Designing a nanobody against a Marinobacterium DUF4426 protein

The target is a DUF4426 domain-containing protein from the bacterium Marinobacterium. The site combines the face of a beta sheet with a neighboring helical stretch and nearby loops, and it mixes hydrophobic and polar side chains.

The target sequence, possibly one domain of the protein: MRSLMVLLLTSLFTLSVHAEQKQIERGYEVHYNAFNSSFVTPEVAAANSILRSKVRALVNVAVFKLEQNGDKTAVRANIKGEASNLLQQIQTIEFKPIIEGDAIYYIGGFRFSEEERMTIELEVTPDPNQAPIKVSFNQTFYTE

The starting binder, a 112-residue nanobody: EVQLVESGGGLVQAGGSLRLSCVASGITSPLFGMAWYRQPPGNERDWVATIFFGSTYYADSVKGRFTVSRDNAKNTLYLQMNSLEPEDTATYYCWDLVYQIWGQGTLVTVSS

Predicted structure:
Amino acid sequence: MRSLMVLLLTSLFTLSVHAEQKQIERGYEVHYNAFNSSFVTPEVAAANSILRSKVRALVNVAVFKLEQNGDKTAVRANIKGEASNLLQQIQTIEFKPIIEGDAIYYIGGFRFSEEERMTIELEVTPDPNQAPIKVSFNQTFYTE
Amino acid sequence: EVQLVESGGGLVQAGGSLRLSCVASGITSPLFGMAWYRQPPGNERDWVATIFFGSTYYADSVKGRFTVSRDNAKNTLYLQMNSLEPEDTATYYCWDLVYQIWGQGTLVTVSS
């Protein structure tokens, strides 16, 4: 008589799903990230006219038009941005373009205090004849 | 979760070449700020090269010998290392600017 011994190897994999840093709206794909300006090395910051500070964050935005064949084409857009804290103190984010061949990026910055939770709100207009694409996200920043 | 995995390290003779790869997983946006660092045995981690919005930057010690590049279709960062010297012996790490994460490293040993 064959004893069927089932060895259950249970490995607990905690798979962390990273949050989407993009929004798709009206045939456009808007990618956004925010990070400490101090994460950019001095050489790279100088070459890109980036102000480095332990209390300054950067916001990067890239906008693509979705083509029917599945391709994406980088496009220019007007971008308005604001950063606010829990006390509803508001900073305007002034974006400047960085253009590298066919790639188009927008970089802006704002100030934060240690462990400050910031709300970043963007209005992205790739077509001036249409309403802006609105993006909102939160992030906590550390002066490290 | 975003993860970085380096490969391509090994033993190579002085004057030789090696190509390192760093594969990123869990990425949903274009990679625009990534770097290579290295940690020689018993020493601190040193910056080697950066790719930032398609532009490349190098430490003085590797200029003209090393080339950083990226294949966005494969989410892969490369380091082409030419004219290797024993002083290039180190564990090489890939690093992502936005998420501040490191790979596990890949060991490069350059023998004289």

Numbering runs sequentially along each chain and follows no antibody scheme. All structures and binding outcomes here are computed predictions, with no assay behind them. Each mutant changes one binder residue and is compared with the baseline, the best design so far.

The first mutation is glutamine 100 to glutamate, in CDR3, where the glutamine rests against the target's Phe39. The predicted effect is negative. Glu100 keeps the same contact, so the contacts alone don't explain the loss, though a negative charge may be a poor neighbor for an aromatic ring.

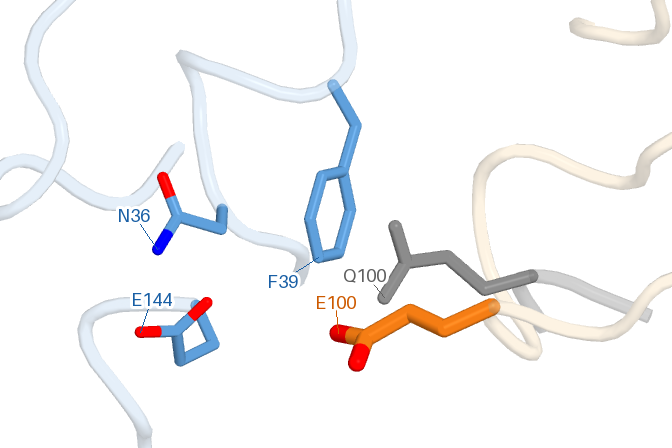
Glutamine 100 to glutamate near target Asn36, Phe39 and Glu144, with the old side chain gray, the new one orange and target residues blue. These views use one predicted model apiece and draw its polar contacts as dashes; the text goes by what most predictions agree on, which may be fewer bonds.

In CDR2, phenylalanine 53 lies against the target's Asn60, Ile98, Tyr105 and Ile107. Changing it to tryptophan is predicted to weaken binding. The larger ring trades Asn60 for Ile50, and the binder's Phe32 loses touch with target Phe35. Extra bulk here may disturb the packing next door.

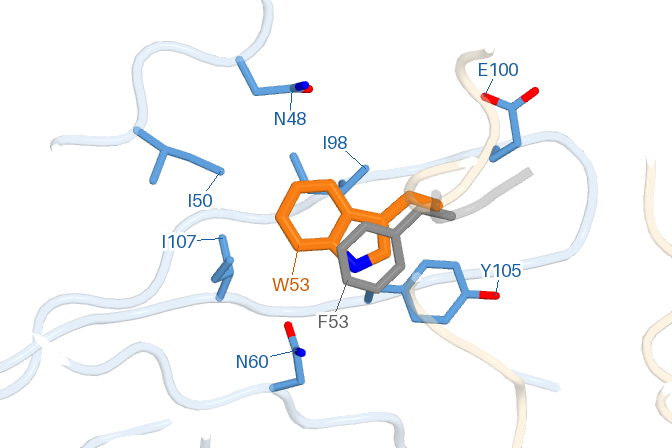
Phenylalanine 53 to tryptophan, with target Ile50, Asn60, Ile98, Tyr105 and Ile107.

Glycine 33, in CDR1, has no lasting contact with the target. Mutating it to tyrosine is predicted to be beneficial, and this mutant becomes the baseline. Tyr33 meets the target's Val40 and Val44 and hydrogen bonds to the backbone of Thr41. A few contacts elsewhere drop away, while the binder's Thr28 gains a backbone hydrogen bond to target His31. The tyrosine probably fills empty space, giving the valines a ring to lean on and the backbone a polar partner.

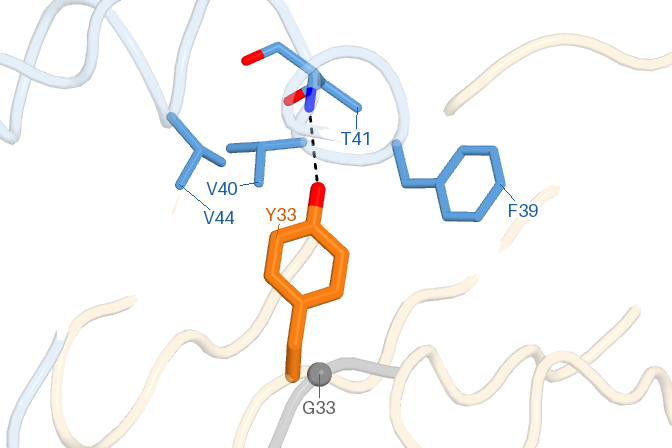
Glycine 33 to tyrosine, with target Phe39, Val40, Thr41 and Val44.

Next comes valine 98 to aspartate, at a CDR3 position that only grazes the target's Gln21 and Asn33. This is computed to be unfavorable. Asp98 forms a backbone hydrogen bond to Asn33, but the binder's Thr28 and Pro30 lose target His31, and its Phe53 loses Ile107. The new bond apparently does not repay those losses.

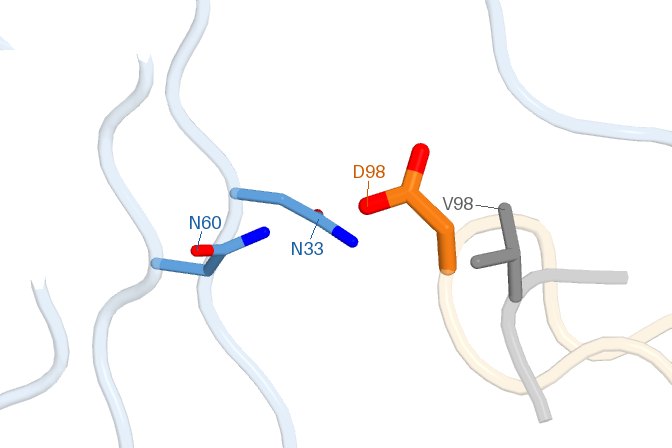
Valine 98 to aspartate, with target Asn33 and Asn60.

Phenylalanine 32, in CDR1, sits among the target's Phe35, Asn60 and Tyr105. Replacing it with leucine is predicted to be strongly deleterious. Leu32 retains only Asn60 and reaches neither aromatic partner. Being hydrophobic seems insufficient here without the reach and flat face of a ring.

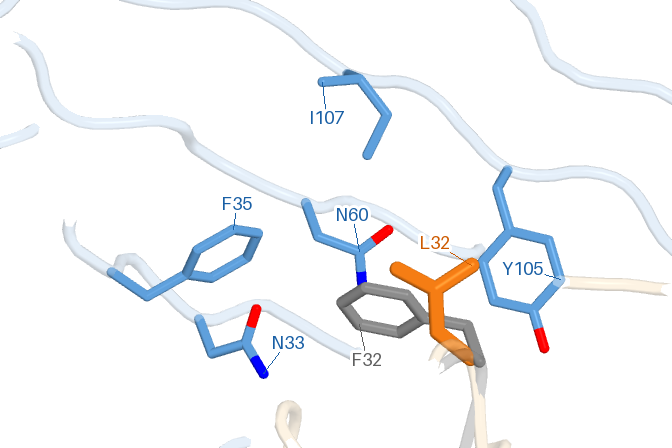
Phenylalanine 32 to leucine, with target Phe35, Asn60, Tyr105 and Ile107.

Serine 29 to histidine alters a CDR1 residue that hydrogen bonds to the target's His31. The mutation is predicted to weaken binding. His29 touches Gln21 and His31 and bonds to the backbone of Tyr32, but the binder's hydrogen bonds to His31 from positions 28 and 29 disappear, as does Phe53's contact with target Ile107. The small serine may simply fit this edge better.

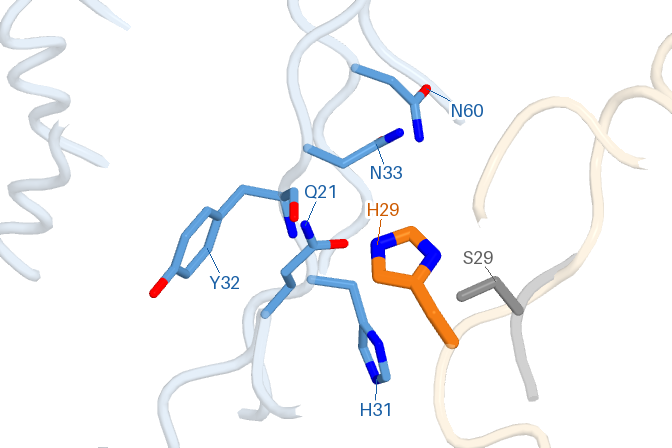
Serine 29 to histidine, with target Gln21, His31, Tyr32 and Asn33.

Tyrosine 57, in CDR2, covers Val44 and Ala47 on the target's helix and hydrogen bonds to Asn48. With methionine in its place, the predicted effect is strongly negative. Met57 still touches Val44 and Ala47 and adds Glu43, but the bond to Asn48 is gone. That bond, along with the rigidity of the ring, is probably what the flexible methionine cannot replace.

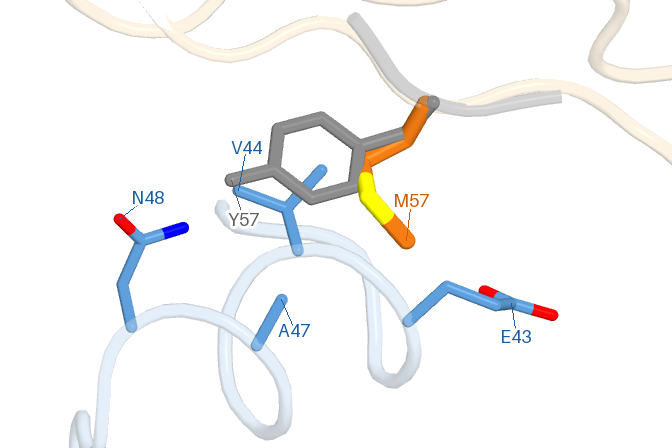
Tyrosine 57 to methionine, with target Glu43, Val44, Ala47 and Asn48.

Serine 29, the hydrogen-bond partner of target His31, is now changed to phenylalanine. The result is computed to be unfavorable. Phe29 lies against Glu20 and His31, and new contacts form elsewhere with Glu20 and Lys72, but the binder's Pro30 comes away from target His31 and Phe64. As with histidine, a ring here costs the hydrogen bonds to His31 and seems to unsettle the loop.

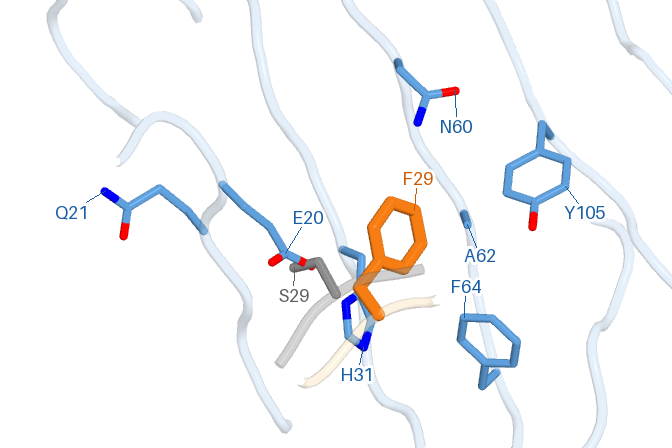
Serine 29 to phenylalanine, with target Glu20, Gln21, His31 and Phe64.

Phenylalanine 52 to leucine changes a CDR2 residue nestled against the target's Val44, Asn48 and Ile50. It is predicted to be deleterious. Leu52 only brushes Val44, and the nanobody settles differently. Its Leu31 picks up target His31, Tyr32 and Asn33, while its Phe32 leaves Phe35 and the hydrogen bonds to His31 break. The phenylalanine likely helps set the binder's position against the helix.

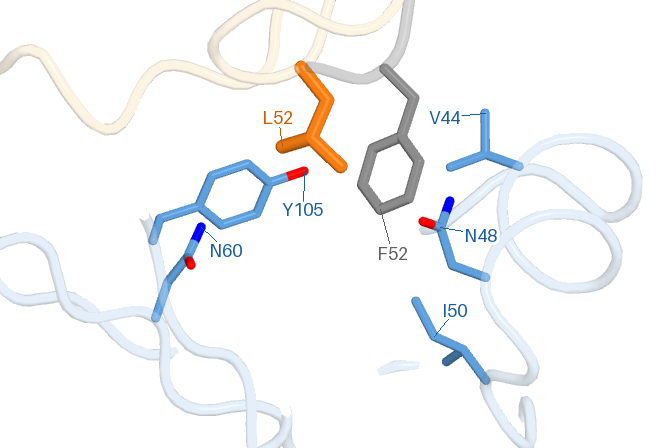
Phenylalanine 52 to leucine, with target Val44, Asn48 and Ile50.

In the current baseline, phenylalanine 53 contacts the target's Ile98, Glu100, Tyr105 and Ile107. Mutating it to alanine is predicted to strengthen binding, and the mutant takes over as the baseline, with Tyr33 retained. Ala53 touches only Tyr105, but the binder's Phe32 now reaches Ile107 and its Phe52 reaches Ile98. The old ring may have been crowding its neighbors, which would also fit the unfavorable prediction for tryptophan.

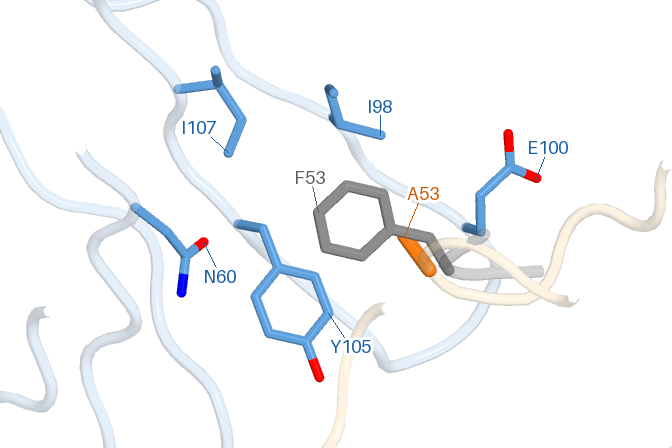
Phenylalanine 53 to alanine, with target Ile98, Glu100, Tyr105 and Ile107.

Valine 98 to aspartate is tried again on this baseline, where the valine just skims target Asn33. The predicted effect is once more negative. Asp98 hydrogen bonds to Asn33 through both backbone and side chain, yet the binder's Ser29 loses its bond to target His31. In both backgrounds, gaining Asn33 comes with a looser hold on His31, and partly burying a charge may add to the cost.

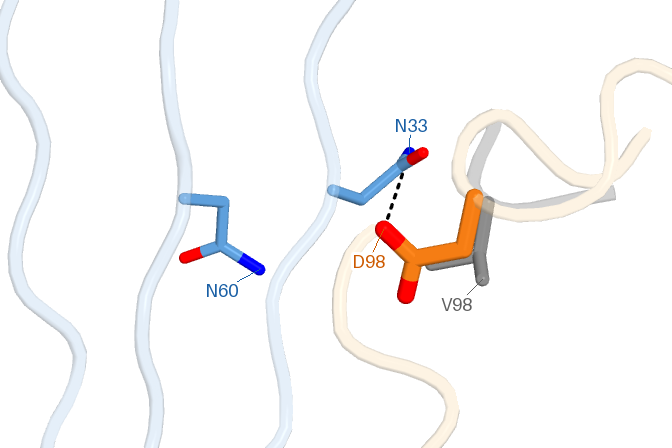
Valine 98 to aspartate in the Ala53 background, with target Asn33 and Asn60.

Phenylalanine 32, which now contacts the target's Phe35, Asn60, Tyr105 and Ile107, is changed to glutamine. This is predicted to weaken binding greatly. Gln32 keeps only Tyr105, and the binder moves, giving up the Ser29 bond to target His31 and the Pro30 contact with Tyr105. A flexible polar side chain seems unable to fill this largely hydrophobic hollow.

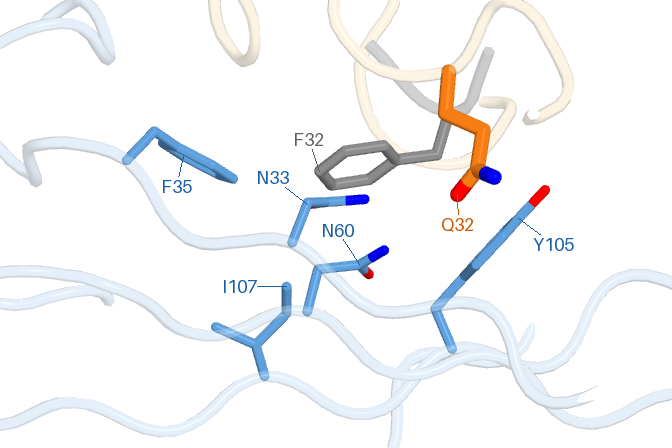
Phenylalanine 32 to glutamine, with target Phe35, Asn60, Tyr105 and Ile107.

Tyrosine 33 to tryptophan replaces the residue that lies on target Val40 and Val44 and bonds to the Thr41 backbone. The mutation is computed to be highly unfavorable. Trp33 contacts Phe35, Val40 and Ile50 instead, and the bond to Thr41 is lost. The nanobody changes position, with its Phe32 parting from target Phe35. The wider ring probably cannot sit where tyrosine does and competes with its neighbor.

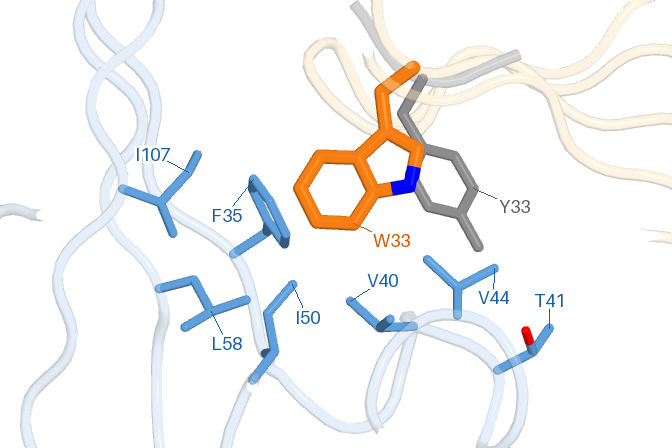
Tyrosine 33 to tryptophan, with target Phe35, Val40, Thr41, Val44 and Ile50.

Tyrosine 99, in CDR3, makes only glancing contact with the target's His18. Changing it to leucine is predicted to be deleterious. Leu99 is just as loosely engaged, and the binder even gains contacts with target Glu20, Lys22 and Asn33. The contacts don't account for this outcome.

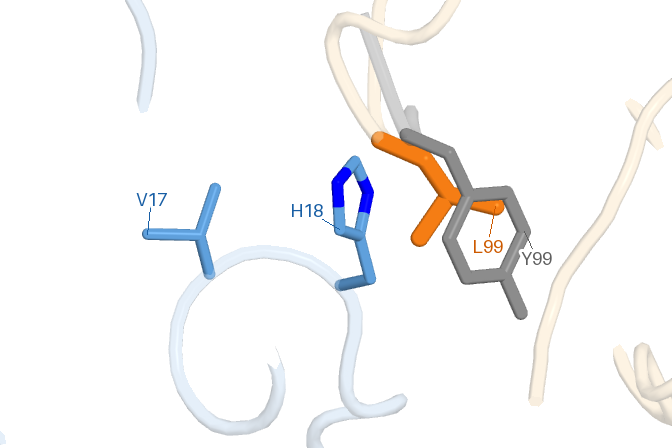
Tyrosine 99 to leucine, with target Val17 and His18.

Phenylalanine 32 to tryptophan revisits the position surrounded by target Phe35, Asn60, Tyr105 and Ile107. It is predicted to be neutral, so the baseline keeps phenylalanine. Trp32 preserves all those partners and adds a hydrogen bond to Asn60. Elsewhere, the binder's Ala53 gains target Glu100 and its Pro30 loses Tyr105. Set beside leucine and glutamine, this suggests that an aromatic ring matters more than its exact size.

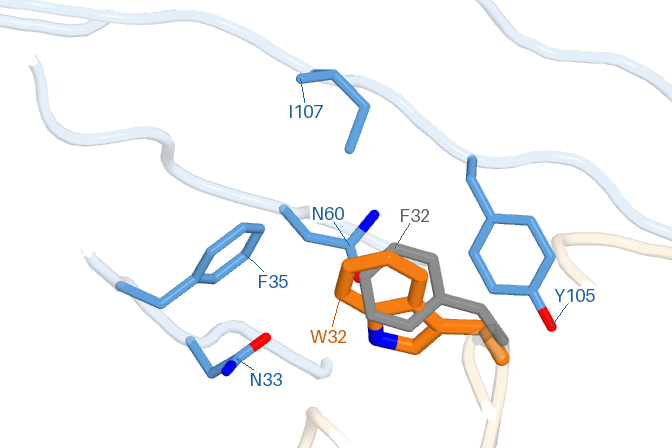
Phenylalanine 32 to tryptophan, with target Phe35, Asn60, Tyr105 and Ile107.

Tyrosine 33, with its hold on target Val40, Val44 and the Thr41 backbone, is next mutated to glutamine. The predicted effect is large and negative. Gln33 only skims Phe39, Val40, Thr41 and Val44, and the binder's framework residue Trp47 loses Thr41. Glutamine can hydrogen bond in principle, but it likely lacks the length and broad surface needed here.

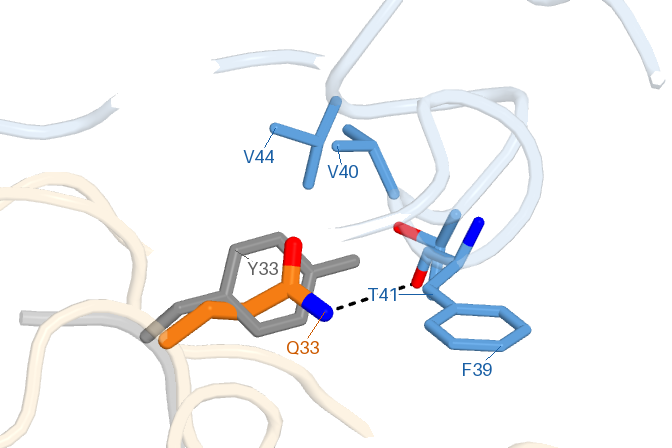
Tyrosine 33 to glutamine, with target Phe39, Val40, Thr41 and Val44.

Tyrosine 33 to phenylalanine removes just the hydroxyl from the side chain that meets target Val40, Val44 and Thr41. This is predicted to weaken binding sharply. Phe33 leaves the valines for Phe35 and Asn60, the binder reorients, and its Phe32 loses target Phe35. The hydroxyl's bond to the Thr41 backbone thus appears to hold the ring in place.

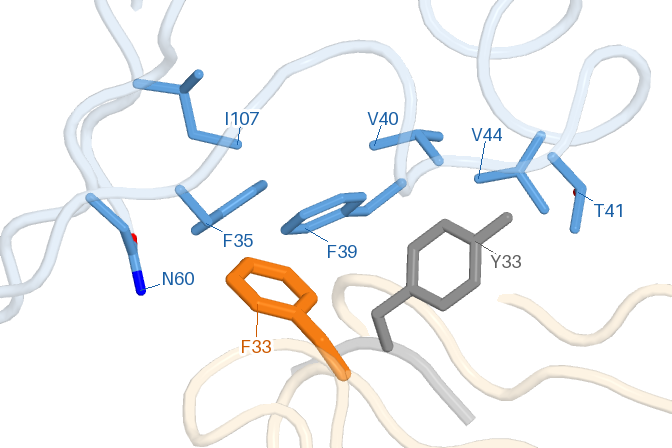
Tyrosine 33 to phenylalanine, with target Phe35, Val40, Thr41, Val44 and Asn60.

The best design overall carries glycine 33 to tyrosine and phenylalanine 53 to alanine. It is predicted to bind far better than the start, and its interface is modelled with confidence.

Its sequence: EVQLVESGGGLVQAGGSLRLSCVASGITSPLFYMAWYRQPPGNERDWVATIFAGSTYYADSVKGRFTVSRDNAKNTLYLQMNSLEPEDTATYYCWDLVYQIWGQGTLVTVSS

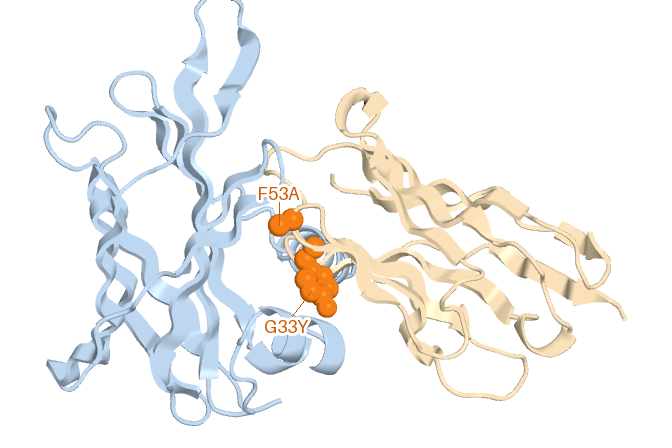
The final complex, with the target pale blue, the binder pale orange and the side chains that differ from the start as orange spheres.

For this target, the predictions favor an interface carried by aromatic side chains at binder positions 32, 33, 52 and 57. Position 32 needs a ring, either phenylalanine or tryptophan, among the target's Phe35, Asn60, Tyr105 and Ile107. Position 33 calls for tyrosine, which covers Val40 and Val44 while bonding to the Thr41 backbone. Tyr57 similarly pairs packing on the helix with a hydrogen bond to Asn48, and Phe52 bridges Val44 and Ile50 to Ile98 on the sheet.

Around that core, the predictions favor small residues: alanine at 53, which seems to leave room for the neighboring rings, and serine at 29, bonded to target His31. They disfavor bulk at those positions, acidic residues at 98 and 100, and leucine in place of Tyr99. Above all, avoid swapping the core rings for non-aromatic side chains or giving up the hydroxyl of Tyr33.